# Shaping a minibinder against a phage tail protein

How does a small protein grip a surface that mixes exposed backbone, charged side chains and aromatic rings? Polar groups need partners to replace the water they lose, while nonpolar surfaces favor being covered. That was the problem posed by this site on a phage tail protein from Actinomycetes.

The target, possibly one domain of the protein: MNRLMVFLDAIRDHLDSHALPPACSVEVTTWAAPVTVALDTDTLPGVVAGLATWAATLDGARVSLWRTPDGARVQLELTGRTPCGIPVRVYGGVPFDPSTFPDLPPQTDQDMPVWLLREWARAGEEAA

The 64-residue starting binder: NYHIHLTIFFFPSAEGVEERLRPKLREQNELRERDGLRRVDALSRPIYTEDGRPIVIVVSLVEA

Predicted complex (target, then binder):
Amino acid sequence: MNRLMVFLDAIRDHLDSHALPPACSVEVTTWAAPVTVALDTDTLPGVVAGLATWAATLDGARVSLWRTPDGARVQLELTGRTPCGIPVRVYGGVPFDPSTFPDLPPQTDQDMPVWLLREWARAGEEAA
Amino acid sequence: NYHIHLTIFFFPSAEGVEERLRPKLREQNELRERDGLRRVDALSRPIYTEDGRPIVIVVSLVEA
């Protein structure tokens, strides 16, 4: 079985079946790592809207934050599985802002509830 | 034992591909370092679709 082709077909089918935001990259491995999708946006409203849209399409969706070691950036990450069982990781990066991320030290992972992601996505739509 | 990581970058036009790729590679390398993987610093030449849109393919080998 060609694992790369299985994962590529699965992610293509998922993207074809849903109205998902533009991606700037897709990473696939020959190992049981998740298919990784990078969102084509670097703003907090764009990233949270894209992740919220993805979360509605995946089983077992979980959200986390990671502040880079130099402290300058935060990656927001959504993980889950497609209905057919393919693990997916979707992420976007934004500049760190202490008013947005008040308790997030550098080089720290922090879980984020999906309902809070949706709250941030709604707030971003309102401000647009 | 090696694992293949295939990353496909998509660009809307030929304008400024290298400048657009640089921050995206930085983001990917941040994620790789978070995952305990080696950075990828080599740049590949873009491949162009029939309609002229650039795609950059990065292939790396990672020890299992």

Every structure here was predicted, and every binding outcome was inferred from those structures rather than measured.

At the start, the binder's first strand paired with the target backbone from C24 to T30, and its first helix lay against target residues including W66, R73 and Y91. A script chose the mutations, always applying them to the best design so far, which we will call the parent.

## F to M at position 10

Predicted affinity stayed about the same with F to M at position 10. This strand residue kept its backbone hydrogen bond to target C24 but stopped packing against S25 and V26. Apparently those ring contacts could be spared with methionine in place. The parent kept F10.

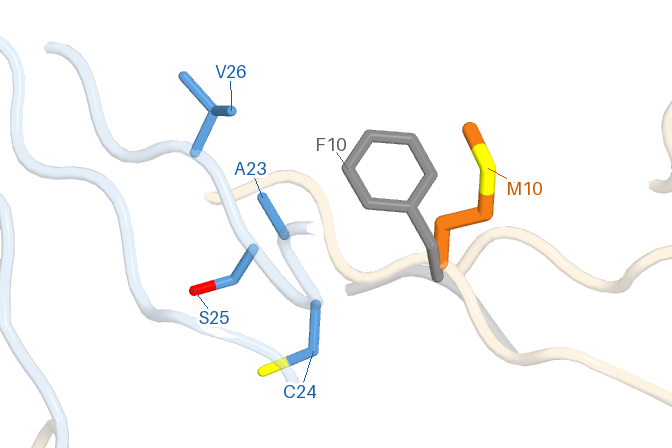
F to M at position 10 beside target A23 to V26, with the old side chain gray, the new one orange and the target's residues blue. Only one of the repeated predictions is pictured each time, with dashes for its possible hydrogen bonds; the text goes by what most predictions agree on, which may be fewer bonds.

## T to S at position 7

T to S at position 7 left the design level with the parent in the prediction. Both side chains rested against target E27 from the strand. Serine keeps threonine's hydroxyl and drops its methyl, which suggests that the methyl contributed little here. T7 stayed.

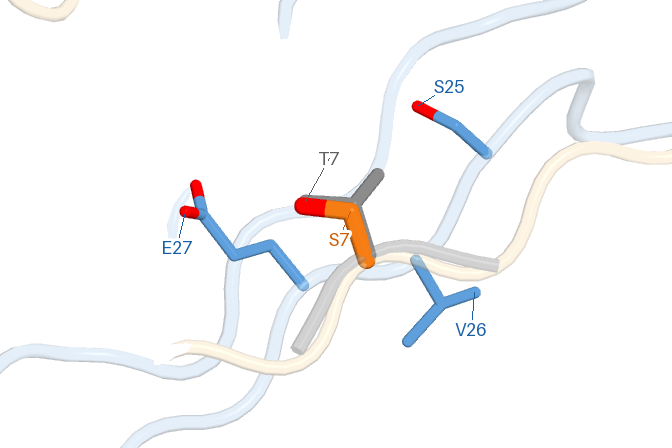
T to S at position 7, with target S25, V26 and E27.

## E to L at position 30, E to P at position 50

With E to L at position 30 and E to P at position 50, the design came out far ahead in the prediction. On the helix, E30 had formed a salt bridge to target R73 and a hydrogen bond to Q75. Leucine gave up both but still packed against target W66 and T68, while binder E27 gained packing and a hydrogen bond with target Q75.

A nonpolar side chain may suit the tryptophan's neighborhood better than a carboxylate, which is costly to strip of water. Position 50 made no lasting target contact either way, but proline could have stiffened its loop, so the credit cannot be divided. This design became the parent.

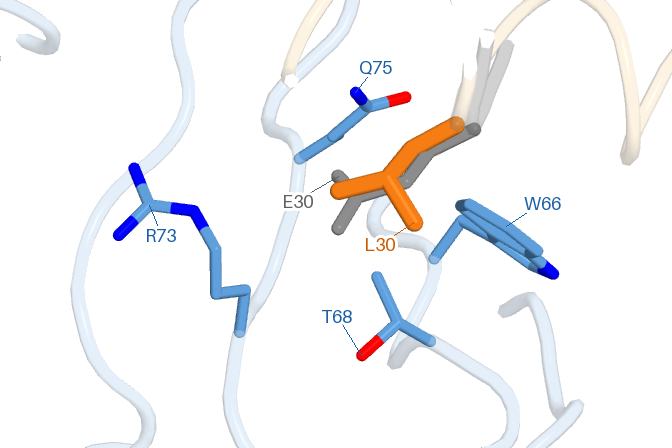
E to L at position 30, with target W66, T68, R73 and Q75.

## H to F at position 5, L to I at position 6

Predicted affinity increased with H to F at position 5 and L to I at position 6, both on the strand. H5 had hydrogen-bonded to target E27 and touched T29, whereas phenylalanine lay across E27, T29 and W31. I6 kept the backbone bond to target V28 but lost leucine's packing there. The broader aromatic contact is a plausible cause, although the mutations came together. Both were carried forward.

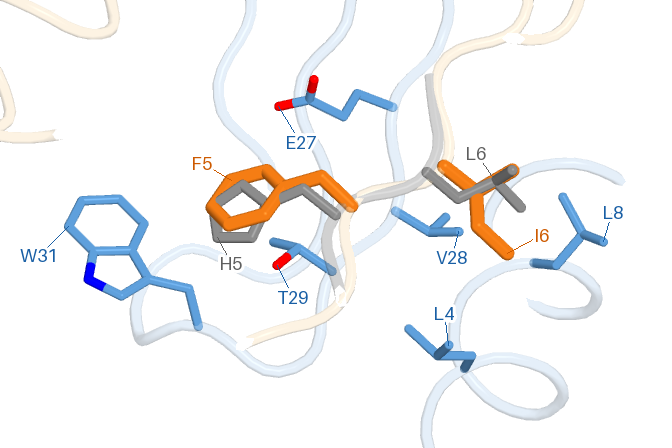
H to F at position 5 and L to I at position 6, with target L4, E27, V28, T29 and W31.

## H to L at position 3, E to Q at position 27

H to L at position 3 and E to Q at position 27 made a far poorer predicted binder. On the strand, L3 still touched target W31 but lost histidine's hydrogen bonds to T30. On the helix, neutral Q27 settled against target Y91, giving up the salt bridge to R73 and the hydrogen bonds to Q75. Either loss could have mattered, and the parent stood.

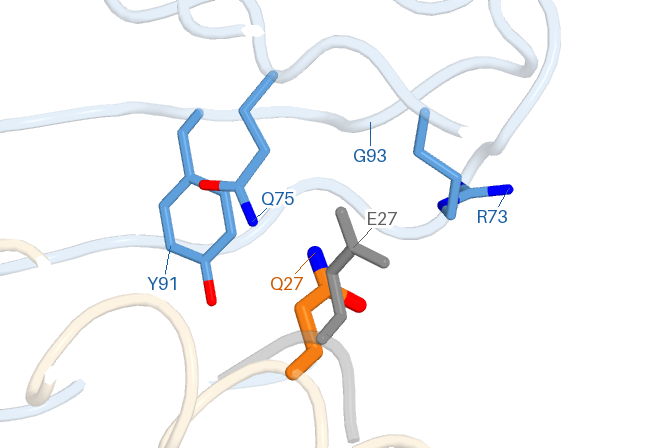
E to Q at position 27, with target R73, Q75 and Y91.

## Q to L at position 28

Q to L at position 28 made little difference to predicted affinity. The helix glutamine had hydrogen-bonded to target E27, while leucine only grazed that residue and Y91. The bond seems to have been dispensable, but with nothing gained, Q28 remained.

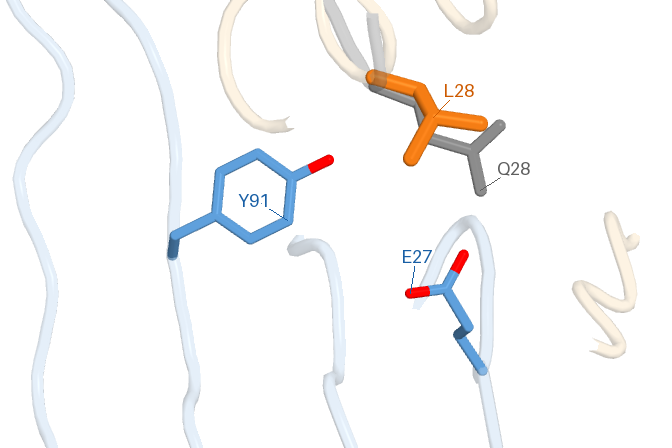
Q to L at position 28, with target E27 and Y91.

## F to R at position 10

Predicted affinity decreased sharply with F to R at position 10. Like methionine, arginine kept the backbone bond to target C24 and lost the packing against S25 and V26. Since methionine had been tolerated in an earlier parent, lost packing alone is a weak explanation. More likely, a charge was unwelcome at this hydrophobic position.

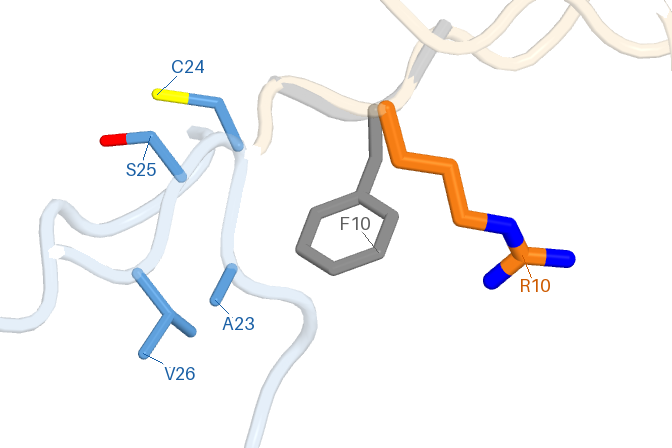
F to R at position 10, with target C24, S25 and V26.

## E to D at position 27, R to V at position 34

The design combining E to D at position 27 with R to V at position 34 fell far behind in the prediction. Aspartate kept the charge but, one carbon shorter, scarcely reached target R73 and Q75. Further along the helix, R34 had formed salt bridges to target E77 and D109, hydrogen-bonded to S64 and leaned on W66. Valine held none of these contacts. Reach probably mattered, though the two effects were not separated.

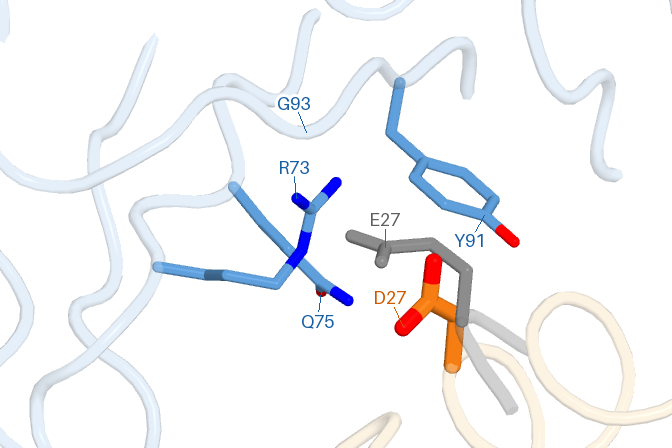
E to D at position 27, with target R73, Q75 and Y91.

## F to H at position 5, L to E at position 30

F to H at position 5 and L to E at position 30 restored two starting residues and gave a much poorer predicted binder. In the parent, F5 covered target E27, T29 and W31, and L30 touched T68. The new design could not be placed reliably, so we cannot read its contacts. The result fits a preference for nonpolar side chains at one or both positions.

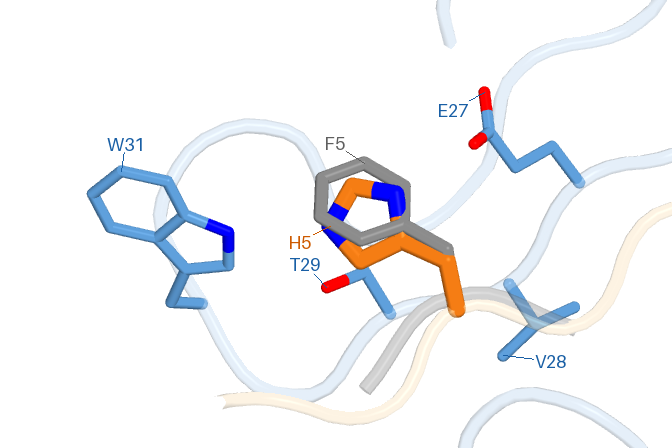
F to H at position 5, with target E27, T29 and W31.

## I to T at position 4

After I to T at position 4, predicted affinity decreased steeply. Isoleucine had packed against target L4 from the strand. Threonine kept the backbone bonds to target T30 but lost that packing and a bond to T29. Both residues are beta-branched, so isoleucine's larger hydrophobic surface was the likely difference.

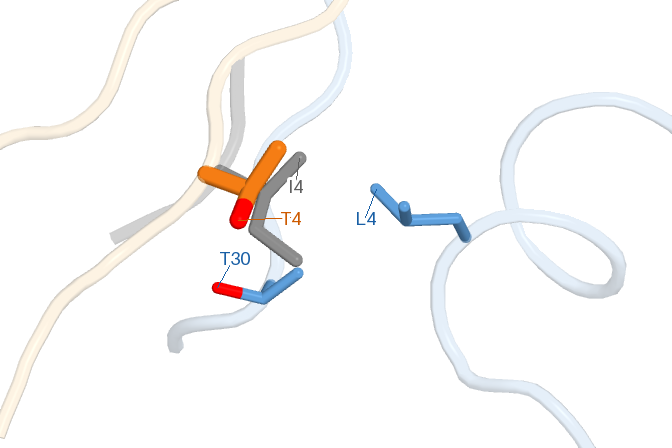
I to T at position 4, with target L4 and T30.

## F to R at position 10, R to V at position 34

Together, F to R at position 10 and R to V at position 34 put the design far behind in the prediction. No trustworthy binding arrangement emerged. The mutations removed the ring beside target S25 and V26 and the charge facing E77 and D109. R10 had been very costly alone, so valine's share is unknown.

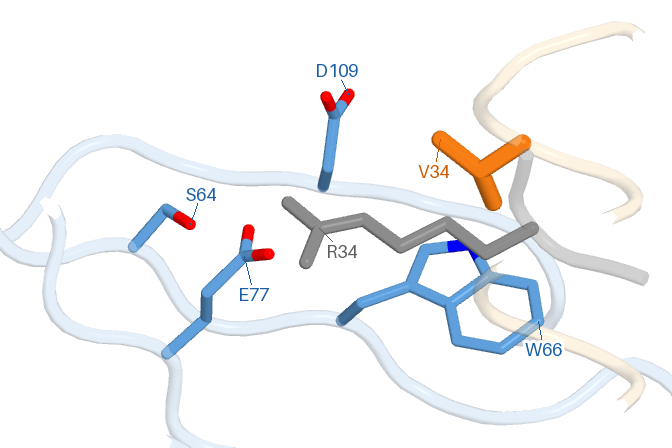
R to V at position 34, with target S64, W66, E77 and D109.

## R to A at position 34

R to A at position 34 yielded a poorer predicted binder. Alanine still touched target W66 but could not bond to S64, E77 or D109, and binder E27 also lost its hydrogen bonds to target Q75. This single mutation suggests that arginine's polar network added something beyond contact with the tryptophan.

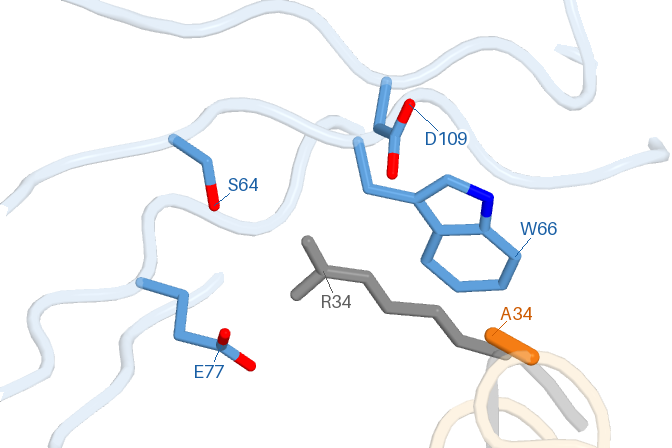
R to A at position 34, with target S64, W66, E77 and D109.

## I to E at position 4, R to V at position 32

A large decrease in predicted affinity followed I to E at position 4 and R to V at position 32. E4 lost the packing on target L4 and the backbone bonds to T29 and T30, merely brushing W31. On the helix, V32 gave up a salt bridge to target E27. As with threonine, a polar residue at position 4 may have hurt, but so may the missing bridge.

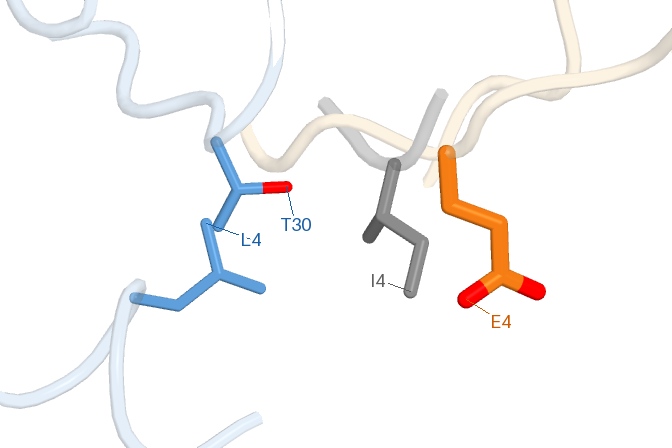
I to E at position 4, with target L4 and T30.

## F to N at position 5, L to D at position 31

F to N at position 5 with L to D at position 31 came out far behind in the prediction, and the binder's placement was uncertain. F5 had covered target E27, T29 and W31, while L31 on the helix had rested against target R89 and Y91. Small polar side chains probably could not replace that packing.

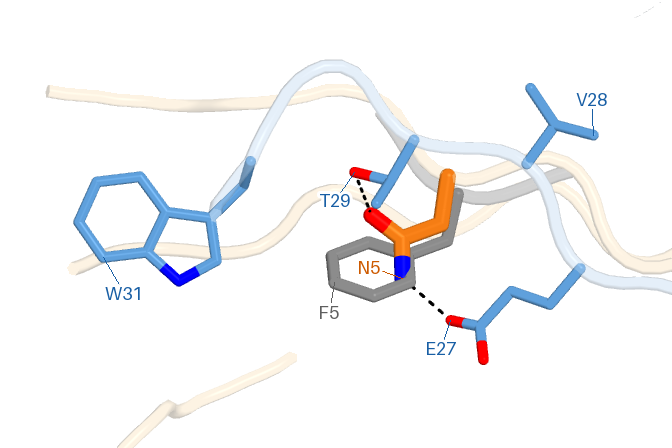
F to N at position 5, with target E27, T29 and W31.

## T to N at position 7

T to N at position 7 produced a far poorer predicted binder. In this parent, T7 both touched and hydrogen-bonded to target E27, and asparagine kept only the packing. Recall that serine was tolerated earlier. A small hydroxyl side chain seems to fit where a longer amide does not.

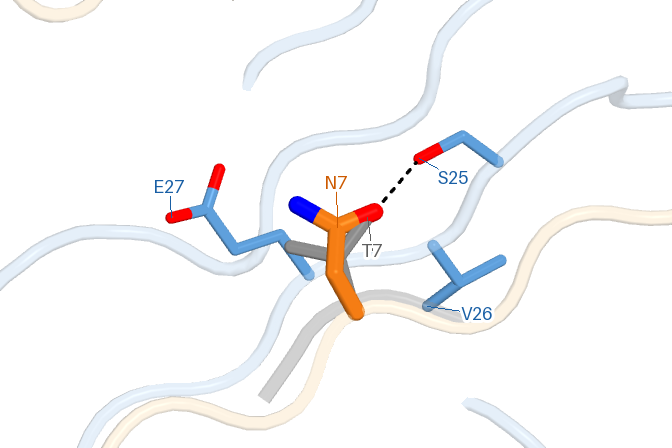
T to N at position 7, with target S25, V26 and E27.

## F to V at position 9

Predicted affinity decreased greatly with F to V at position 9. The ring had packed against target S25, and without it the binder had no dependable placement. Valine generally suits strands, so the loss of bulk is the likelier cause, though one contact hardly explains so large an effect.

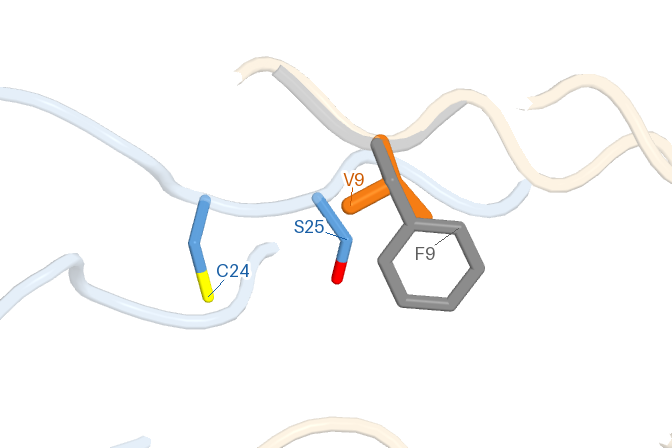
F to V at position 9, with target C24 and S25.

## F to H at position 5, K to L at position 24

The prediction placed F to H at position 5 plus K to L at position 24 far behind the parent. Histidine hydrogen-bonded to target E27 and T29 but no longer touched W31. On the helix, L24 stayed against target C24 and lost lysine's salt bridge to D40. Whichever mutation mattered more, the new hydrogen bonds evidently did not compensate.

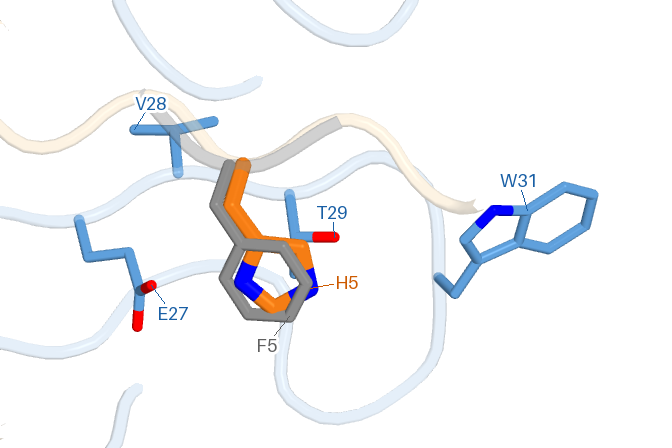
F to H at position 5, with target E27, T29 and W31.

## R to K at position 20

R to K at position 20 gave a better predicted binder. Neither side chain made persistent contact with the target from this helix position. Elsewhere, binder H3 lost its packing and I4 a backbone bond, both with target T30. The contacts do not explain the gain. This design became the parent.

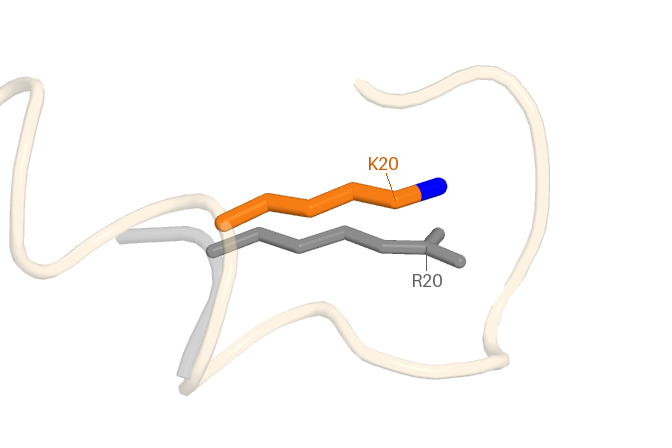
R to K at position 20, with no target residue near enough to draw.

## F to Y at position 9, S to D at position 60

With F to Y at position 9 and S to D at position 60, predicted affinity decreased. Tyrosine packed against target S25 as phenylalanine had, and position 60, on the third strand, had no stable target contact before or after. Binder I4 gained bonds to target T30 while H3 lost one, leaving the cause unclear. Neither mutation was kept.

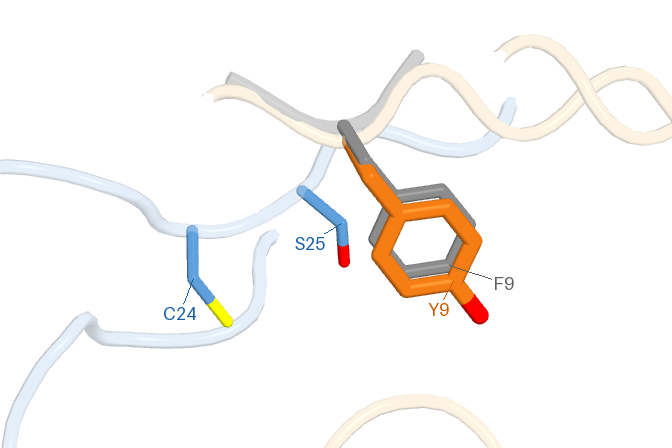
F to Y at position 9, with target C24 and S25.

## What this target wants from a binder

The best design was the one that introduced K20, and it also carried F5, I6, L30 and P50. It was a far better predicted binder than the start, with a confidently modelled interface.

Its sequence: NYHIFITIFFFPSAEGVEEKLRPKLREQNLLRERDGLRRVDALSRPIYTPDGRPIVIVVSLVEA

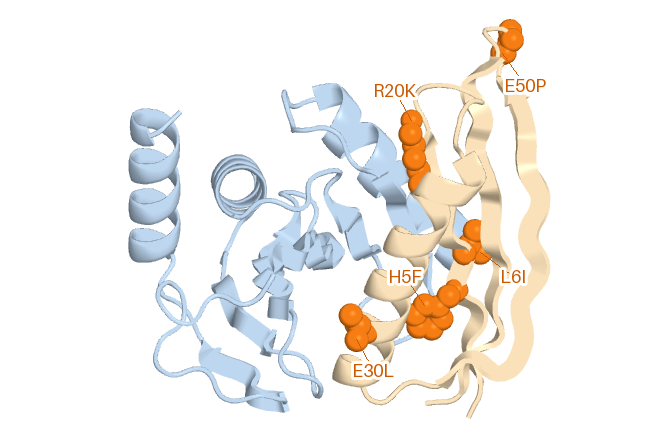
The final complex, with the target pale blue, the binder pale orange and the side chains that differ from the start as orange spheres.

The predictions favored a binder strand paired with the target backbone through positions 6, 8 and 10. Along it, they preferred hydrophobic isoleucine at 4, phenylalanine at 5 reaching target W31, a small hydroxyl side chain at 7, a bulky ring at 9, and phenylalanine or methionine at 10.

On the helix, they favored arginine at 34 facing target E77 and D109 and, for no evident reason, lysine at 20. Paired mutations pointed less firmly to glutamate at 27 beside target R73 and Q75, and to leucines at 30 and 31.

They disfavored polar replacements at the binder's hydrophobic positions, arginine at 10, asparagine at 7, valine at 9, and shortening the charged side chains that reached partners on the target.